# Editing a minibinder against a putative viral homing endonuclease

The target is a putative LAGLIDADG/HNH homing endonuclease from an unclassified Caudoviricetes virus, possibly just one domain of it.

Target sequence: MENLELVEGIERSPFLSEKESWIWAAGILEGEGCFSLNKKKDRLNTYISAIHCEMTDEDVIKSLFEIFKVGNYYPIKKRADDIIRKPSWRWTVYKQADVFGVLMKISPYMHSRRKEKISHLIEHLEGRILGS

Starting binder, 84 residues: QEEEEEEEEKEFFRERVKRFERLLPKAKNPRDYPELFEILLRLLSASGNKRITKLAEGFQPYRSSPSSAKSAAKFLLKFLKKNQ

Computed backbone of the complex, before any changes:
Amino acid sequence: MENLELVEGIERSPFLSEKESWIWAAGILEGEGCFSLNKKKDRLNTYISAIHCEMTDEDVIKSLFEIFKVGNYYPIKKRADDIIRKPSWRWTVYKQADVFGVLMKISPYMHSRRKEKISHLIEHLEGRILGS
Amino acid sequence: QEEEEEEEEKEFFRERVKRFERLLPKAKNPRDYPELFEILLRLLSASGNKRITKLAEGFQPYRSSPSSAKSAAKFLLKFLKKNQ
Repeated sequence: MENLELVEGIERSPFLSEKESWIWAAGILEGEGCFSLNKKKDRLNTYISAIHCEMTDEDVIKSLFEIFKVGNYYPIKKRADDIIRKPSWRWTVYKQADVFGVLMKISPYMHSRRKEKISHLIEHLEGRILGS
Repeated sequence: QEEEEEEEEKEFFRERVKRFERLLPKAKNPRDYPELFEILLRLLSASGNKRITKLAEGFQPYRSSPSSAKSAAKFLLKFLKKNQ
């Protein structure tokens, strides 16, 4: 009973359970996501983790935001004058607790290098508990 | 096969809870408890268990101060341990 068959033109909710939504998102992020952990130059004792994903498909990017309910999504204009190109859309997560939450939800479904990278980010975020 | 995947997911979650349980008492600065608690709430929201997720949502206000965050984190960890 979760079918949102409303007025024409209204974006329909996916019919995925919460777990199915995380698996779907993991697939998108495996191919299109960026998971970064960078030491800030001007803050030698600070590591900053982040997640972002950029695609021309607004509905995919909006779905990432709606699934995880954290971060921000926004259009990225390519060029303004005479080139007819679709803008891309970007979802970003910078708040460290929110990054952790997304990683916890997708990590079981990630593979290969992404799983290793994600595991490294998770350990970094857990290490913040020690206040080092 | 589906049961095996669910058990692996639960094991991943349980291992992260155990790690958090070991790390929490080692926090040296009380000012870190709000962030630590927020991380714990995000962990619980990833459990795949609706009752645990609802519990985490109800505890969101306790992240506002170091003392409330510390007390709530201890309570939640004890609750999870007792209800495994």

All structures and binding effects here are computed, and none has been tested by experiment.

The binder lays two helices across a mostly helical site. Helix 1 runs from target K19 and Y109, past M104 and E126, to L130. Helix 2 covers target A97, F100, M104 and I129, with salt bridges to K95, D98 and R128. Each trial edits the reference, meaning the best design so far.

## Trial 1: I39V/L43W

In helix 2, binder I39 rests on target A97 and F100, and binder L43 on target M104. I39V/L43W predicted binding outlook: likely strongly negative. No reliable bound arrangement emerges. Valine may leave a gap or tryptophan may crowd the site, but the effects cannot be separated. The starting design remains the reference.

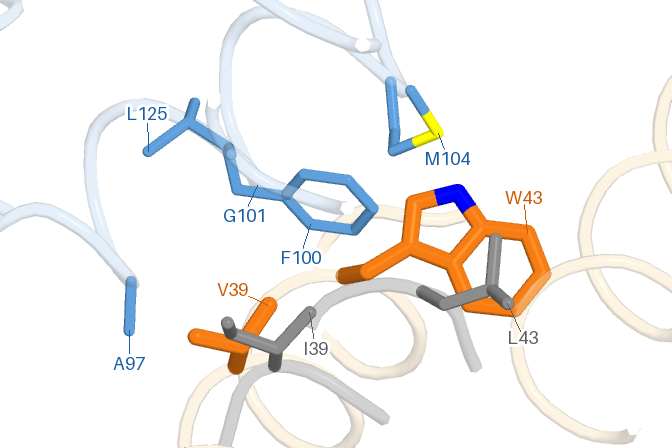
I39V/L43W overlaid on the earlier pose near target F100 and M104, with old side chains gray, new ones orange and target residues blue. The close-ups each come from a single predicted structure, whose polar contacts are dashed; the text follows the consensus of the predictions, so the two can differ.

## Trial 2: E5P

Binder E5, in the N-terminal loop, makes no lasting target contact. The predicted takeaway for E5P: binding improves. Proline only grazes target K19, while binder F12 picks up target I122. These contacts explain little, though proline may steady the lead-in to helix 1. E5P is carried forward.

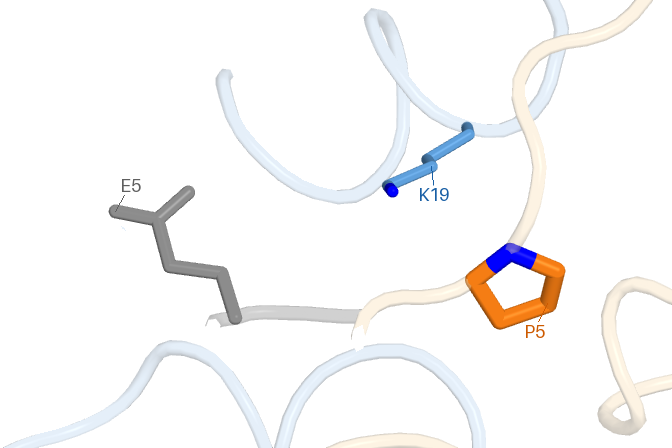
E5P near target K19, with the old binder overlaid on the new pose.

## Trial 3: K26D

Binder K26, in helix 1, just brushes target L130. Predicted binding after K26D is weaker. Aspartate brushes the same residue, but binder L23 loses target E126. Aspartate's poor helix propensity could be responsible. K26 stays.

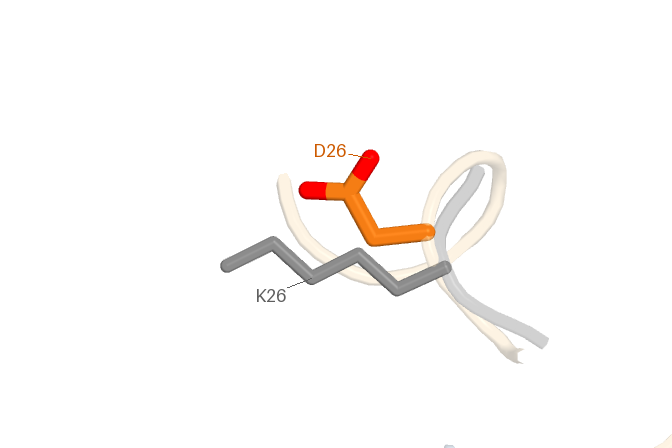
K26D, with no target residue near enough to draw.

## Trial 4: R42V

Binder R42, in helix 2, lies against target A97 and G101 and forms a salt bridge with D98, despite the like charge of nearby K95. Owing to R42V, the complex is expected to weaken sharply. No dependable pose is found. Valine plausibly removes a polar interaction while offering none in return. It is dropped.

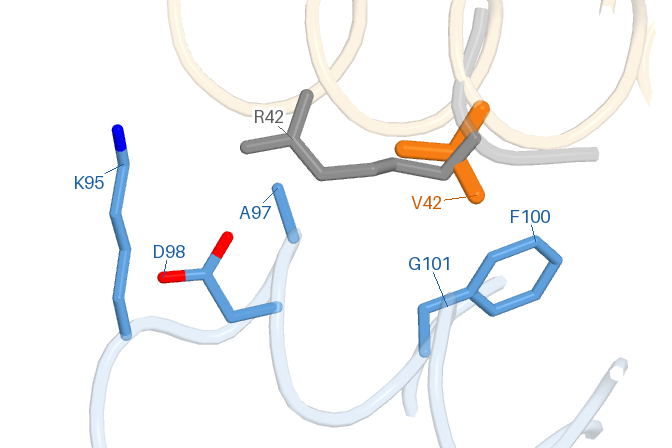
R42V beside target K95, A97, D98 and G101.

## Trial 5: L23K

Binder L23, in helix 1, leans on target E126 and L130. The L23K variant is predicted to bind less avidly than the reference. Lysine keeps only L130 and forms no salt bridge with E126, suggesting that its charge buys nothing here. Leucine stays.

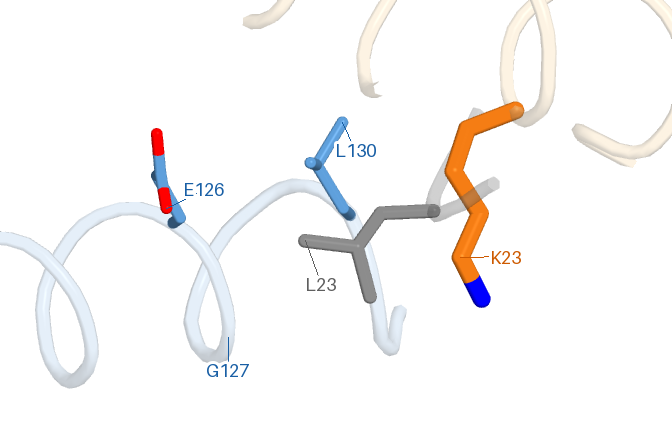
L23K beside target E126, G127 and L130.

## Trial 6: F12M

Binder F12, in helix 1, nestles against target M104, S107, P108 and I122. F12M predicted binding outlook: likely strongly negative. The variant has no convincing placement. Flexible methionine may fill this mostly nonpolar patch less well than a rigid ring. The reference stands.

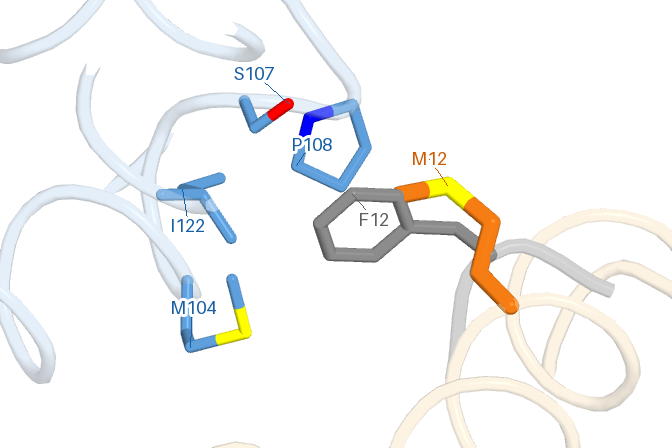
F12M near target M104, S107, P108 and I122.

## Trial 7: R42E

This edit reverses the charge of binder R42, which pairs with target D98 and sits near K95. The predicted takeaway for R42E: binding deteriorates badly. The pose becomes uncertain. Repulsion from D98 probably outweighs any attraction to K95, and the edit is discarded.

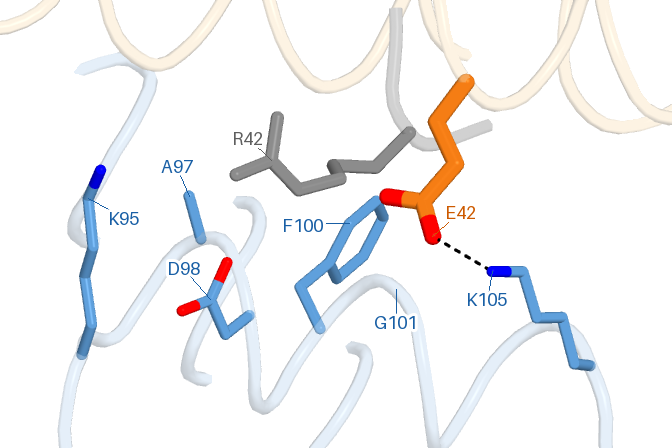
R42E among target K95, A97, D98 and K105.

## Trial 8: R19E

Binder R19, in helix 1, lies along target E126 and forms a salt bridge with it. Modelled binding after R19E is much weaker. No trustworthy complex results. Glutamate would face target E123 and E126, presumably turning attraction into repulsion. Arginine stays.

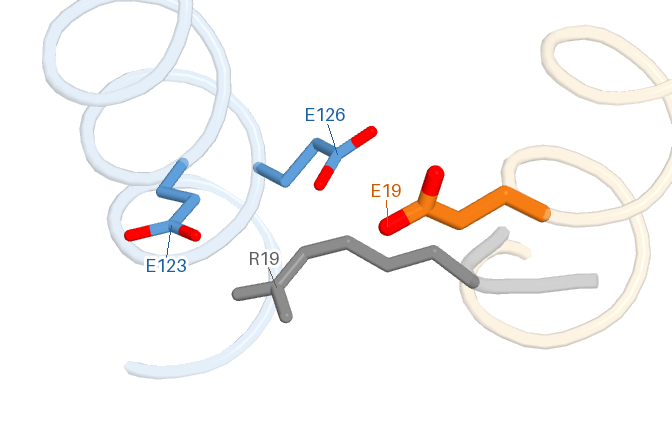
R19E near target E123 and E126.

## Trial 9: I39F

Binder I39 contacts target A97, F100 and I129 in the reference. Owing to I39F, the complex is predicted to strengthen greatly. Phenylalanine keeps those partners and reaches target Q96 and L125, although binder E35 loses target I129. The ring appears to fill hydrophobic space that isoleucine leaves open. E5P/I39F becomes the reference.

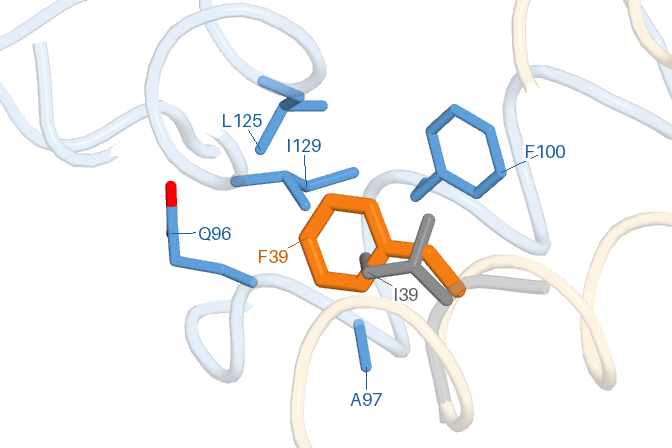
I39F among target Q96, A97, F100, L125 and I129.

## Trial 10: L36I

Binder L36, in helix 2, sits on target I129. The L36I variant is expected to bind about as well as the reference. Isoleucine adds target L130 and binder E35 regains target I129, while binder L23 loses target E126. Either isomer seems to suit this nonpolar edge. L36 is retained.

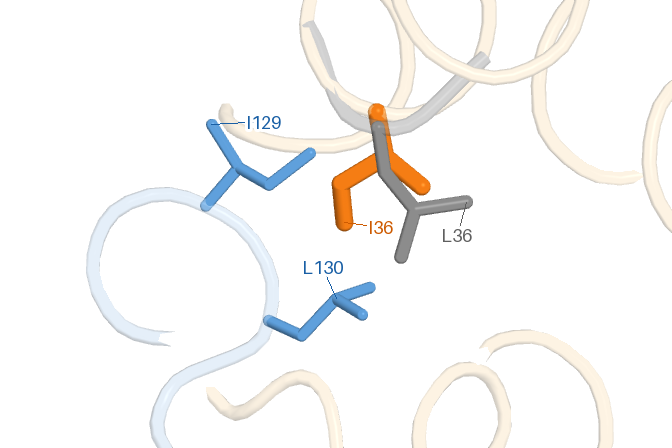
L36I beside target I129 and L130.

## Trial 11: F12M

The edit returns with F39 in place, where binder F12 touches target M104, S107 and P108. F12M predicted binding outlook: likely negative. Methionine holds only P108, and binder L23 loses target E126. Thinner coverage may contribute, while F39 perhaps cushions the loss this time. F12 stays.

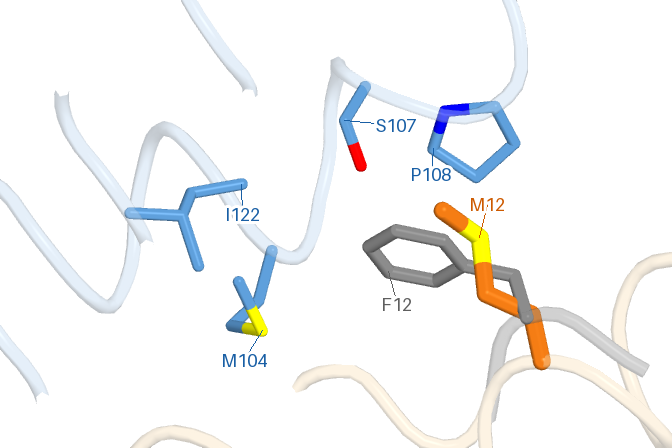
F12M beside target M104, S107, P108 and I122.

## Trial 12: R16Q

Binder R16, in helix 1, stretches across target M104 and I122 and pairs with E126. The predicted takeaway for R16Q: binding deteriorates severely. Glutamine retains only M104, probably lacking both the reach and the charge for the rest. It is not adopted.

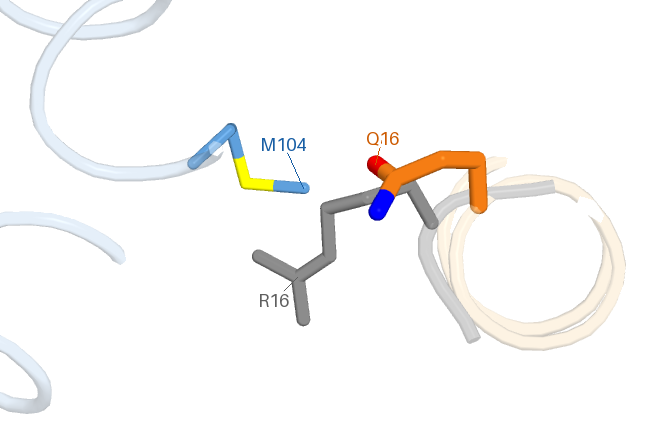
R16Q near target M104, with the old binder overlaid on the new pose.

## Trial 13: R16L

Leucine now replaces binder R16, which contacts target M104, I122 and E126. Computed binding after R16L is far weaker. No credible pose appears. Together with R16Q, this suggests that a shorter, neutral side chain, polar or greasy, cannot match arginine here. R16 stays.

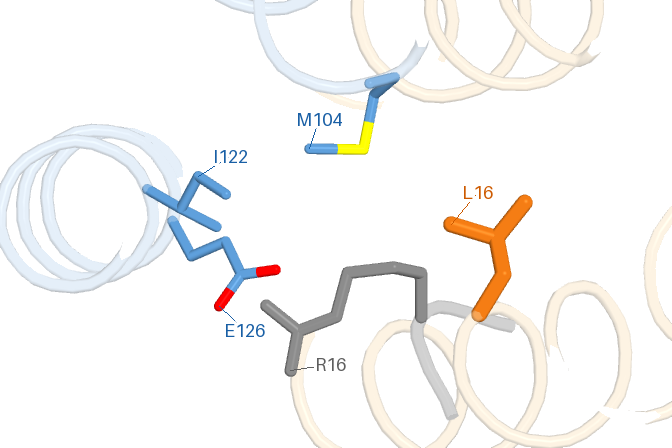
R16L overlaid on the earlier pose near target M104, I122 and E126.

## Trial 14: F12W/L23F

Binder F12 meets target M104, S107 and P108, and binder L23 meets target E126 and L130. Owing to F12W/L23F, the complex is expected to weaken. Tryptophan keeps the same partners, F23 trades E126 for I129, binder F20 gains target L130, and binder E35 gains target I129. The contacts do not explain the decline, and neither edit can be singled out. Both are dropped.

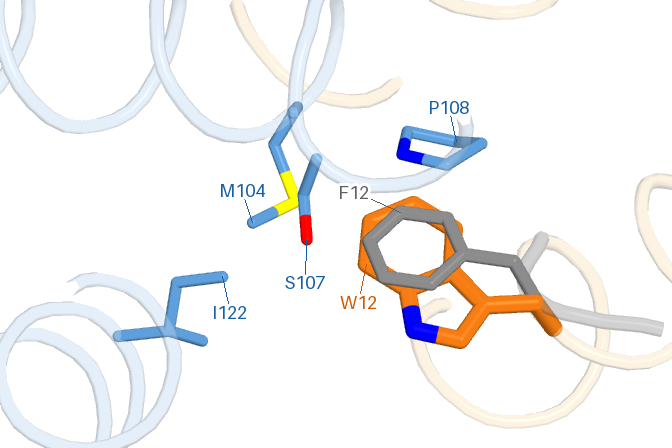
F12W beside target M104, S107, P108 and I122.

## Trial 15: L43I

Binder L43 rests on target M104. The L43I variant is predicted to bind less avidly than the reference. Isoleucine adds target F100, as does binder R42, which also hydrogen-bonds to the target A97 backbone. Binder E35 gains target I129, but binder F20 loses F100. Branching close to the backbone may disturb packing between the helices. L43 stays.

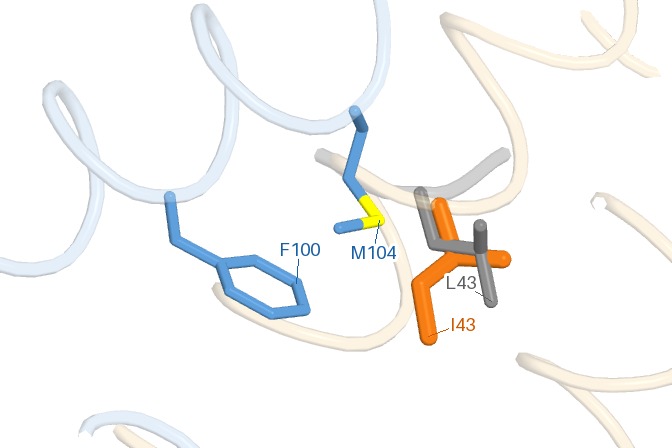
L43I beside target F100 and M104.

## Trial 16: F12L/L43M

Binder F12 covers target M104, S107 and P108, while binder L43 meets M104 from helix 2. F12L/L43M predicted binding outlook: likely neutral. L12 keeps only P108, and M43 keeps M104. Binder R16 exchanges its salt bridge to target E126 for hydrogen bonds to S107 and the M104 backbone, and binder E9 releases target Y109. The new bonds may offset the losses, so neither the ring nor that bridge looks indispensable. The reference is unchanged.

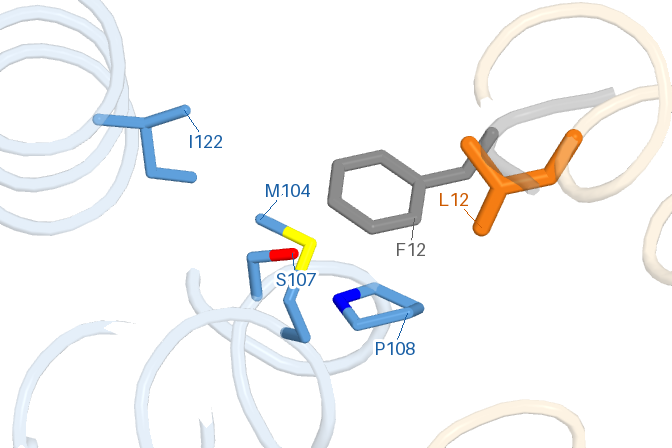
F12L beside target M104, S107, P108 and I122.

## Trial 17: E35R/R42S

In helix 2, binder E35 pairs with target R128, and binder R42 pairs with target D98 beside A97, G101 and K95. The predicted takeaway for E35R/R42S: binding improves. Both salt bridges give way to hydrogen bonds with the target backbone, R35 to R128 and S42 to A97. R35 also rests on target I129, binder D32 gains target L130 and the G131 backbone, and binder L23 loses target E126.

Serine may fit where valine and glutamate do not because it is small, polar and uncharged, though those trials lacked F39 and R35. Neither edit can be credited alone, and both are carried forward.

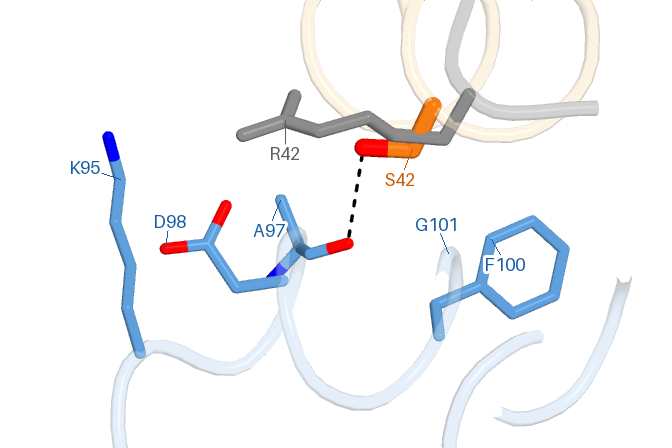
R42S beside target K95, A97, D98 and G101.

## What this target wants from a binder

The best design is E5P/E35R/I39F/R42S, predicted to bind far better than the start, with a confidently modelled interface.

Final sequence: QEEEPEEEEKEFFRERVKRFERLLPKAKNPRDYPRLFEFLLSLLSASGNKRITKLAEGFQPYRSSPSSAKSAAKFLLKFLKKNQ

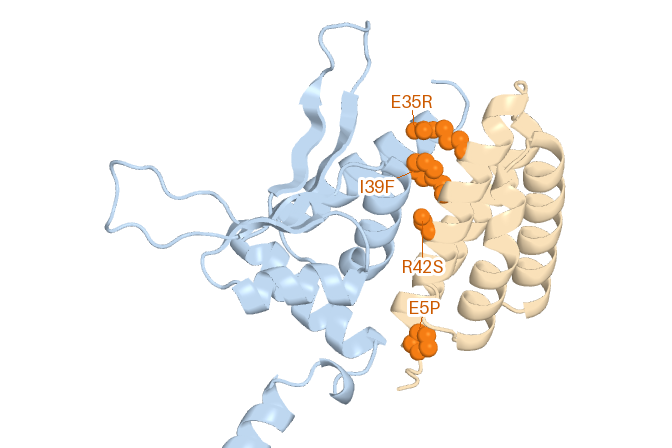
The final complex, with the target pale blue, the binder pale orange and side chains that differ from the start as orange spheres.

The predictions favor a hydrophobic center, above all phenylalanine at binder position 39 against target A97, F100, L125 and I129. Binder F12 and L43 flank target M104, with leucine and methionine tolerated there as a pair. Binder F20, L23 and either leucine or isoleucine at 36 cover the nonpolar surface around target I129 and L130.

They also favor arginines at binder positions 16 and 19, facing the acidic patch of target E123 and E126. At the rim, binder R35 and S42 together supply hydrogen bonds to the target backbone, and proline suits binder position 5. Binder E9 and E38 pair with target K19 and K95, though neither is edited here.

The predictions argue against shorter neutral residues at binder position 16, acids at 19, 26 or 42, valine at 42, lysine at 23, methionine alone at 12 and isoleucine at 43. The pairs I39V/L43W and F12W/L23F are also disfavored, so extra bulk is no general recipe for this site.